# Nanobody mutations against a TatD DNase family protein

The target was a TatD DNase family protein from Actinomycetes.

Target sequence: MIGSALPALDTHAHIAPDVTSKQIAALGQSVTFAMTRSLQEARQISSRRDPALVWGVGVHPGVPAARDGWNSRQFTELLGSFALVGEIGLDRRGGDLTRQRSIFRELLNIVQSEPLLVSIHSTGATSEVVEYLHNADMRGAILHWFNGDSDDISGALEIDAYFSVNAAMSEDQLRLLPPERVLTETDFPSRKVRARKPADTQRIEQLLSQVWGQTPEEVRARVWWNLRTLCETSGAIDRLPEPIADTLLYL

Its site combined an N-terminal loop (I2 to P7) and nearby Q29 with a helical surface bearing E217, E218, A221, R222, W225, D246 and Y250.

Starting nanobody: EVQLVESGGGVVQPGGSLRLSCAASGFSISRSIMYWYRQAAGIERELIASIGRGDFTEYVDSVKGRFTISRDNSENTMYLQMNSLRAEDTGLYYCAALIIRGLGGGRVNIRMYWGQGTLVTVSS

This is the structural model for those sequences.
Amino acid sequence: MIGSALPALDTHAHIAPDVTSKQIAALGQSVTFAMTRSLQEARQISSRRDPALVWGVGVHPGVPAARDGWNSRQFTELLGSFALVGEIGLDRRGGDLTRQRSIFRELLNIVQSEPLLVSIHSTGATSEVVEYLHNADMRGAILHWFNGDSDDISGALEIDAYFSVNAAMSEDQLRLLPPERVLTETDFPSRKVRARKPADTQRIEQLLSQVWGQTPEEVRARVWWNLRTLCETSGAIDRLPEPIADTLLYL
Amino acid sequence: EVQLVESGGGVVQPGGSLRLSCAASGFSISRSIMYWYRQAAGIERELIASIGRGDFTEYVDSVKGRFTISRDNSENTMYLQMNSLRAEDTGLYYCAALIIRGLGGGRVNIRMYWGQGTLVTVSS
């Protein structure tokens, strides 16, 4: 579906650190939150100024090299260059859970006082991630591909979390989430979601259209309004690329 | 009361032109995202063009270069200039508006409003 006046919004995707301006322009009228997996990747992109991307500084819990490269001083030094922390969290399939928990705890202690968006991974560890967030003073939490039950959702809402959802989630899972806390994503290049590129959010928008009983245009506007609310309450809006901040301000 | 009223439809030969109008009342089009949709017989309604803040426009590929969406904020009216018309452009054309309305307490209602449509027939 082409021809929308609002950009497609993808709040969780992986984009190569050496992406060219031409490749980014080929995404069309879109905004993408681009996760990094390690501090090394985050350094590679830290000086980039991409008007259509919000780059994140991340330490992916399931990636051993990312865990091995963890350094709290280096992370803190990088943080001033970013509006987004992502991808971080826990991944029960990724091994060394003791190390993952130690890193996640340190990360939360550092970011909880910052005006940032935080994209959080929780494979096999959803309830535990929610418990960690309750012990932190978080303002910008986005729970990526959230598969928790009603109790987990209630816990997430108590800490003002948002949920980024994709087309691999079932209608039943989507129906559990309050519409005012939903953001869209692709987790590109996930083979389960099958987005052909970052910001290819038509399928999740059509699923939400069915679940909410609204048009895809209403869905996209709701998701942008949700992002505006999140950015304002977290304070992250002051760190965003100007074209993206302008889109939020003129909603 | 929000109202959208389309006009300007009619019968035209292939290669011809038409200009559709969408007169709006009950809100200001300058603060809304405005759309043109079309619906051919037996097919779901499809978005064909949109105009947003700063007059940014988008078009589906099948109409790019042939159709131009525009608006006149002083007349609260949106237009669709359709040139080089083809038989497959035949259908019922709807204007639509996406309106965000505050509900107090920081909450908003986000709603799409529709006109009743104007018929375009491209035939010899």

Numbering runs sequentially along each chain. All structures and outcomes here were computed, and none was measured in an assay.

## 1. G52A

G52 in CDR2 only grazed target A5. In the G52A variant, predicted recognition about equalled that of the starting design, which remained the running best. The added methyl found no lasting contact.

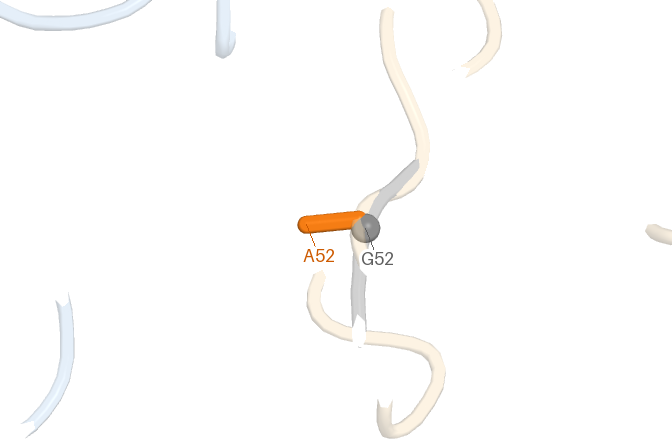
G52A, with the old binder overlaid on the new pose and no target residue in range; close-ups show old side chains gray, new ones orange and target residues blue. Dashes in these pictures mark polar contacts in a single prediction; only those that persist from model to model count as bonds in the text.

## 2. R53N and F56R

In CDR2, R53 lay against target Y250 and hydrogen-bonded to its backbone, while F56 had no steady partner. Together, the mutations reinforced the modelled interaction and were carried forward. N53 only brushed Y250 and R56 made no stable contact, so the contacts did not explain the gain.

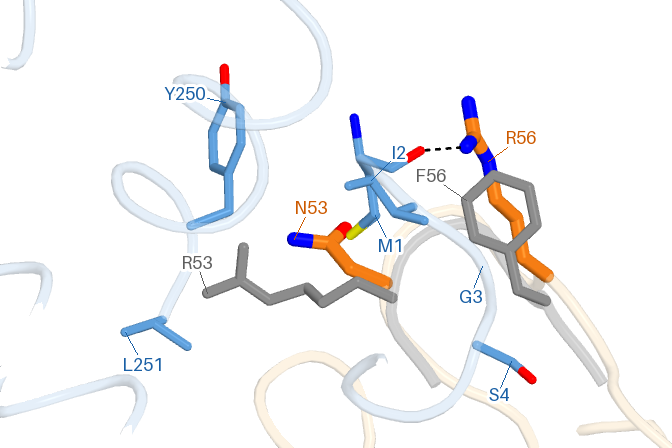
R53N and F56R, with target M1 to S4, Y250 and L251.

## 3. N53M and I110Y

N53 brushed target Y250, while I110 in CDR3 packed against target A221 and R222 and made a backbone hydrogen bond to Q214. Against the running best, this variant was predicted to be far worse and was dropped. It had no reliable pose. Tyrosine may have crowded the helix, but neither mutation was tested alone.

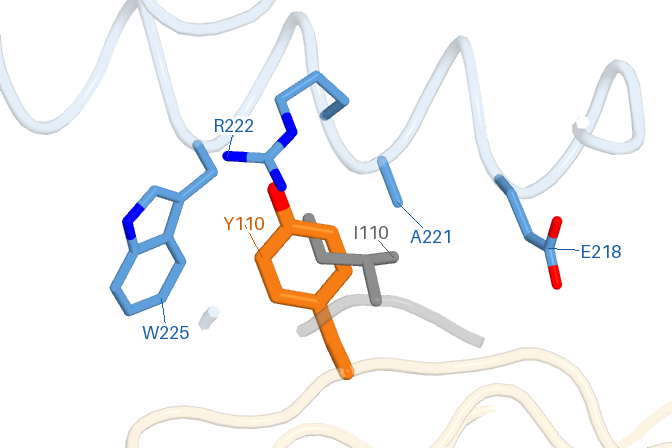
I110Y overlaid on the earlier pose, with target E218, A221, R222 and W225.

## 4. V108P and N109S

In CDR3, V108 rested on target W225 and its backbone hydrogen-bonded to R222; N109 had no steady contact. Predicted recognition was poorer than in the running best, which stayed. The pose shifted, bringing binder Y35 against target E217 and binder R56 against target Q29. P108 still touched W225 but lacked the R222 bond, possibly because proline constrained the backbone, though N109S could also have contributed.

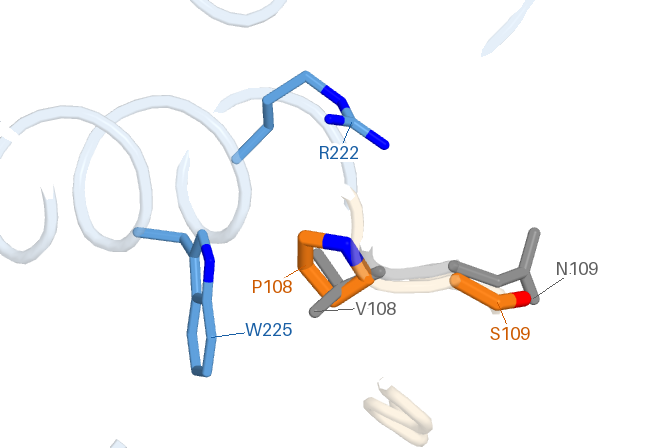
V108P and N109S, with target R222 and W225.

## 5. N53V and R56A

N53 had only a glancing contact with target Y250, and R56 had no regular partner. The mutations left the computed interaction about as strong and were not kept. V53 and A56 grazed target Y250 and Q29, respectively. In a shifted pose, binder Y35 and L47 gained packing on target E217 and I2, perhaps offsetting the loss of CDR3's backbone bonds to R222 and Q214.

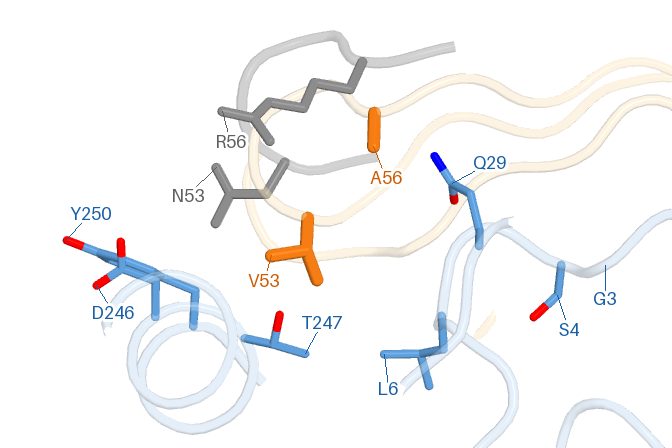
N53V and R56A, with target residues including Q29, D246 and Y250.

## 6. I33W

I33 in CDR1 sat against target A5 and L6. The prediction for I33W was worse than for the running best, so isoleucine stayed. Tryptophan kept only the A5 contact, suggesting that its broad ring fitted this loop less well.

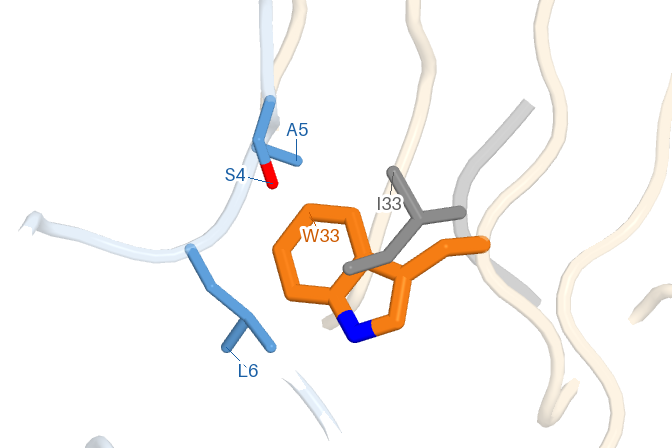
I33W, with target S4, A5 and L6.

## 7. S50Q

S50 in CDR2 hydrogen-bonded to target S4. In the S50Q variant, predicted recognition was poorer, and serine was retained. Glutamine packed against target A5 and bonded to its backbone, but binder I33 lost its own A5 contact. The longer side chain may have displaced a neighbour's packing while giving up the S4 bond.

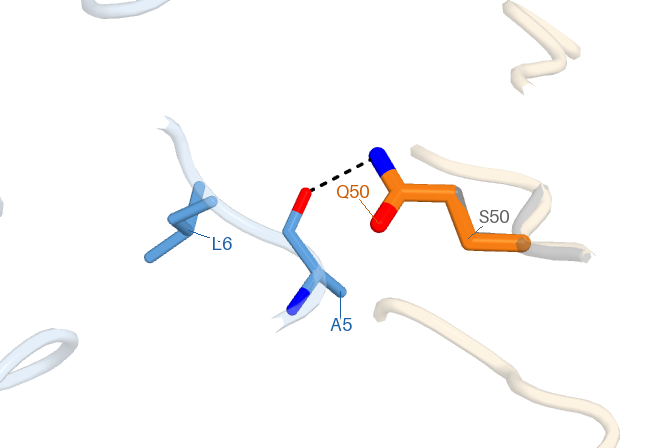
S50Q, with target A5 and L6 and the old binder overlaid on the new pose.

## 8. V108M

V108 met target W225 and held R222 through a backbone bond. V108M severely undermined the predicted interaction and was discarded. No dependable pose emerged; a long, flexible methionine may have been a poor substitute for compact valine beside the tryptophan ring.

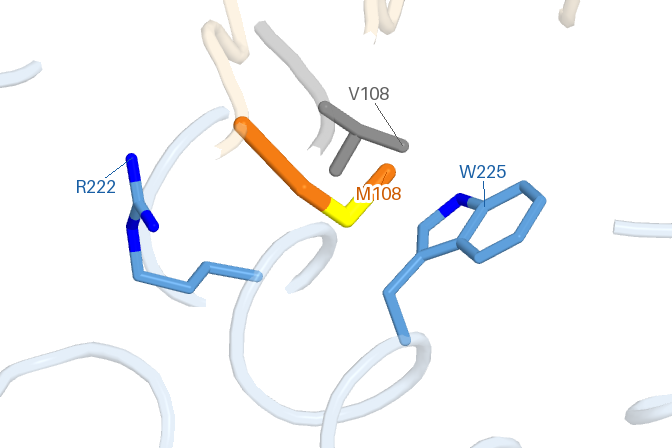
V108M, with target R222 and W225.

## 9. N53I

N53 scarcely reached target Y250. N53I was predicted to be about equivalent to the running best and was not adopted. Isoleucine packed against Y250, while binder I110 lost its backbone bond to target Q214, so the two effects may have cancelled.

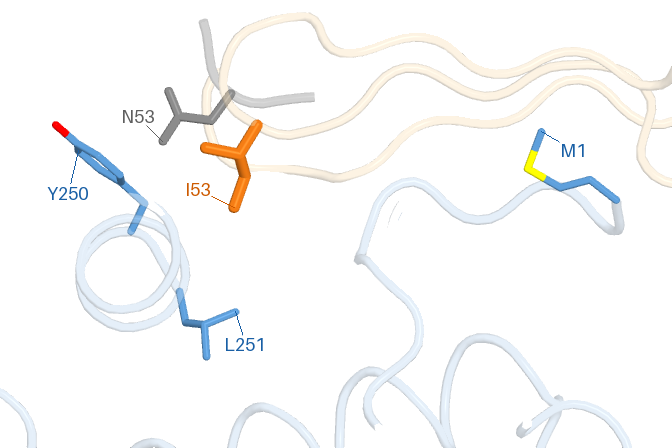
N53I, with target M1, Y250 and L251.

## 10. I110E

I110 lay over target A221 and R222, with its backbone bonded to Q214. With I110E, modelled recognition was far poorer, and the running best stood. The variant could not be placed confidently. A likely cause was the cost of burying a carboxylate near the target's acidic E217 and E218, even with R222 close by.

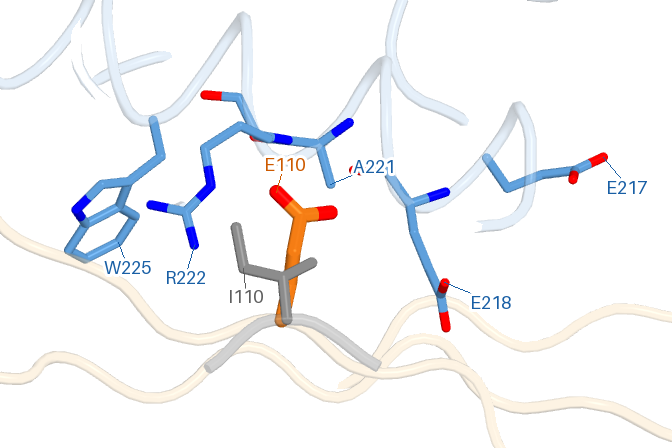
I110E overlaid on the earlier pose, with target E217, E218, A221, R222 and W225.

## 11. Y35N

Y35 in CDR1 made only marginal contact with target E217. Y35N greatly reinforced the predicted interaction and became the running best. N35 still only grazed E217, but the pose shifted: binder S50 packed against target S4 and A5, binder V60 reached target I2, and binder I33 lost A5. Removing the bulky ring may have let the nanobody settle better against the N-terminal loop.

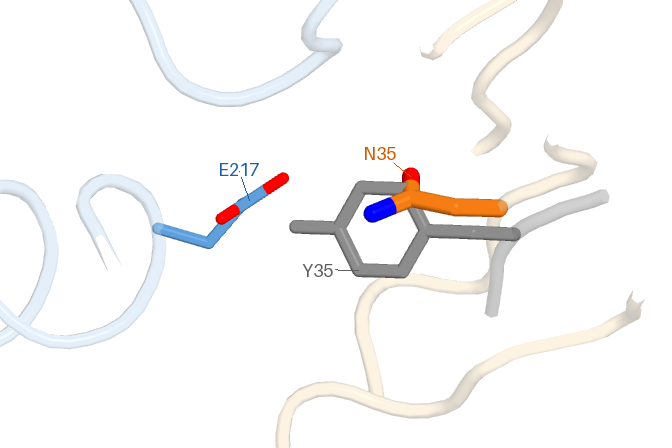
Y35N, with target E217.

## 12. N53I and E58D

N53 now packed against target Y250, while E58 in CDR2 touched target G3, S4 and Q29 and hydrogen-bonded to Q29. Against the running best, the pair was predicted to be worse and was dropped. I53 added contact with target L251, but D58 lost S4 and the Q29 bond. Binder T57 gained a backbone bond to Q29, and binder M112 lost target E217. Since N53I had been neutral in an earlier background, aspartate's shorter reach was the likelier cause.

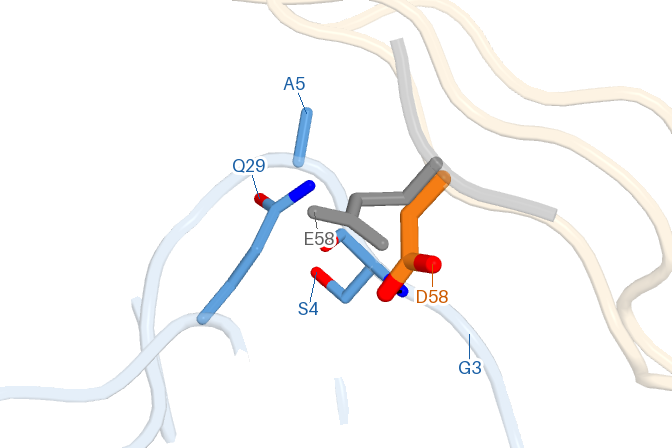
E58D, with target G3, S4, A5 and Q29.

## 13. E58K and I110L

E58 spanned target G3, S4 and Q29, and I110 now covered target E218, A221 and R222. Predicted recognition was far poorer in this variant, and neither mutation was kept. There was no trustworthy pose. The charge reversal, leucine's different branching or both could have been responsible.

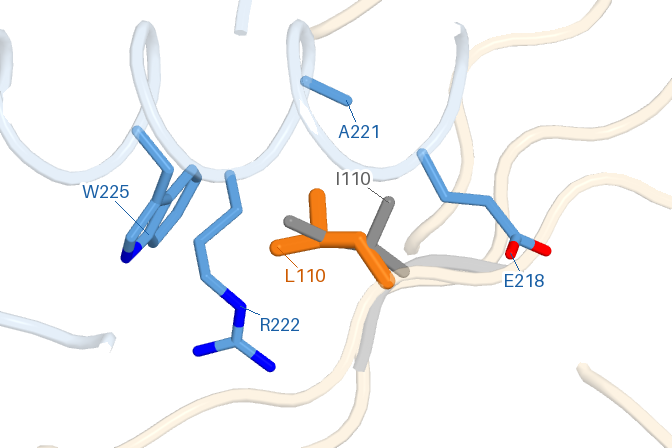
I110L, with target E218, A221, R222 and W225.

## 14. I100Y

I100 in CDR3 nestled against target A221 and W225. I100Y sharply weakened the computed interaction, so isoleucine remained. No convincing pose was found, perhaps because tyrosine was too large for the space beside the helix.

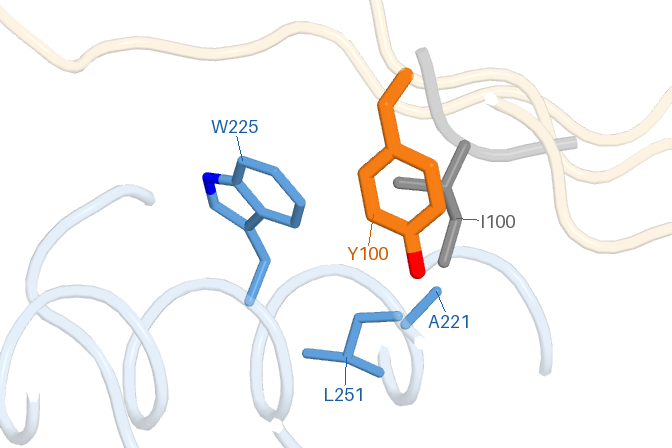
I100Y, with target A221, W225 and L251.

## 15. Y59F and R111Y

Y59 in CDR2 skimmed target G3, and R111 in CDR3 skimmed target E218. The pair was predicted to be far worse than the running best and was set aside. It gave no reliable pose, which such light contacts did not explain. Either residue might have supported the binder's shape, or arginine's charge might have complemented the acidic helix.

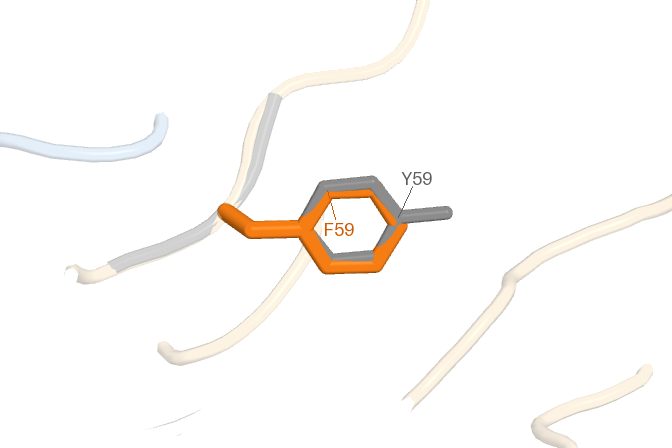
Y59F overlaid on the earlier pose, with no target residue close enough to draw.

## 16. G54R

G54 in CDR2 had no persistent target contact. In the G54R variant, predicted recognition improved over the running best, and the mutation was kept. Arginine formed a salt bridge with target D246, and both hydrogen-bonded to and packed against Y250. Its length and charge probably let it engage a patch that glycine could not reach.

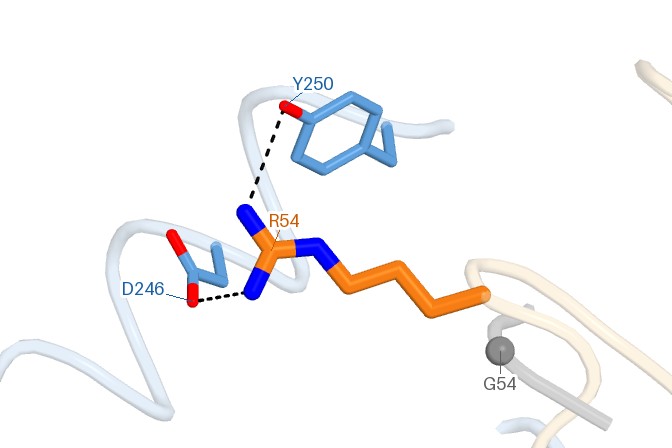
G54R, with target D246 and Y250.

## What this target wanted

The best design carried Y35N, R53N, G54R and F56R. It had a confidently modelled interface and was predicted to bind far better than the start.

Final nanobody: EVQLVESGGGVVQPGGSLRLSCAASGFSISRSIMNWYRQAAGIERELIASIGNRDRTEYVDSVKGRFTISRDNSENTMYLQMNSLRAEDTGLYYCAALIIRGLGGGRVNIRMYWGQGTLVTVSS

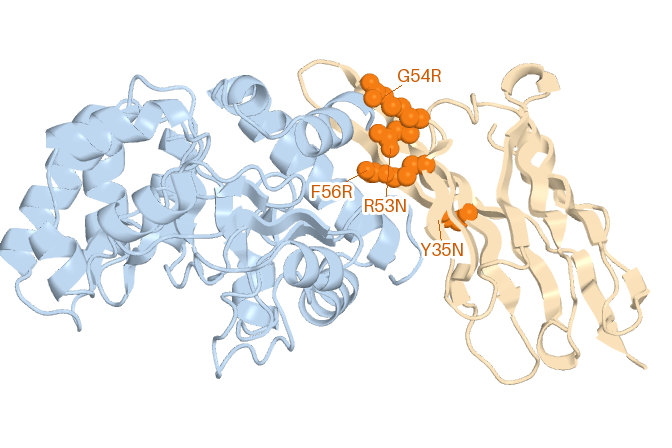
The final complex, with the target pale blue, the binder pale orange and side chains that differ from the start as orange spheres.

The predictions favored branched aliphatic side chains in CDR3, with I100, V108 and I110 covering target A221, R222 and W225. Binder L98 and M112 packed against target E217 and E218, and binder Y37 hydrogen-bonded to E217, though these three were never varied.

Toward the target's N-terminal loop and Q29, they favored binder I33, a small S50 and the reach of E58. Elsewhere on the binder, they preferred asparagine to tyrosine at 35 and rewarded arginine at 54, facing target D246 and Y250. Positions 52, 53 and 56 tolerated some variation.

The predictions argued against tryptophan at binder position 33, glutamine at 50, tyrosine at 100, methionine at 108 and glutamate at 110. They also called for caution with binder Y59 and R111, whose joint replacement was costly despite their slight contacts.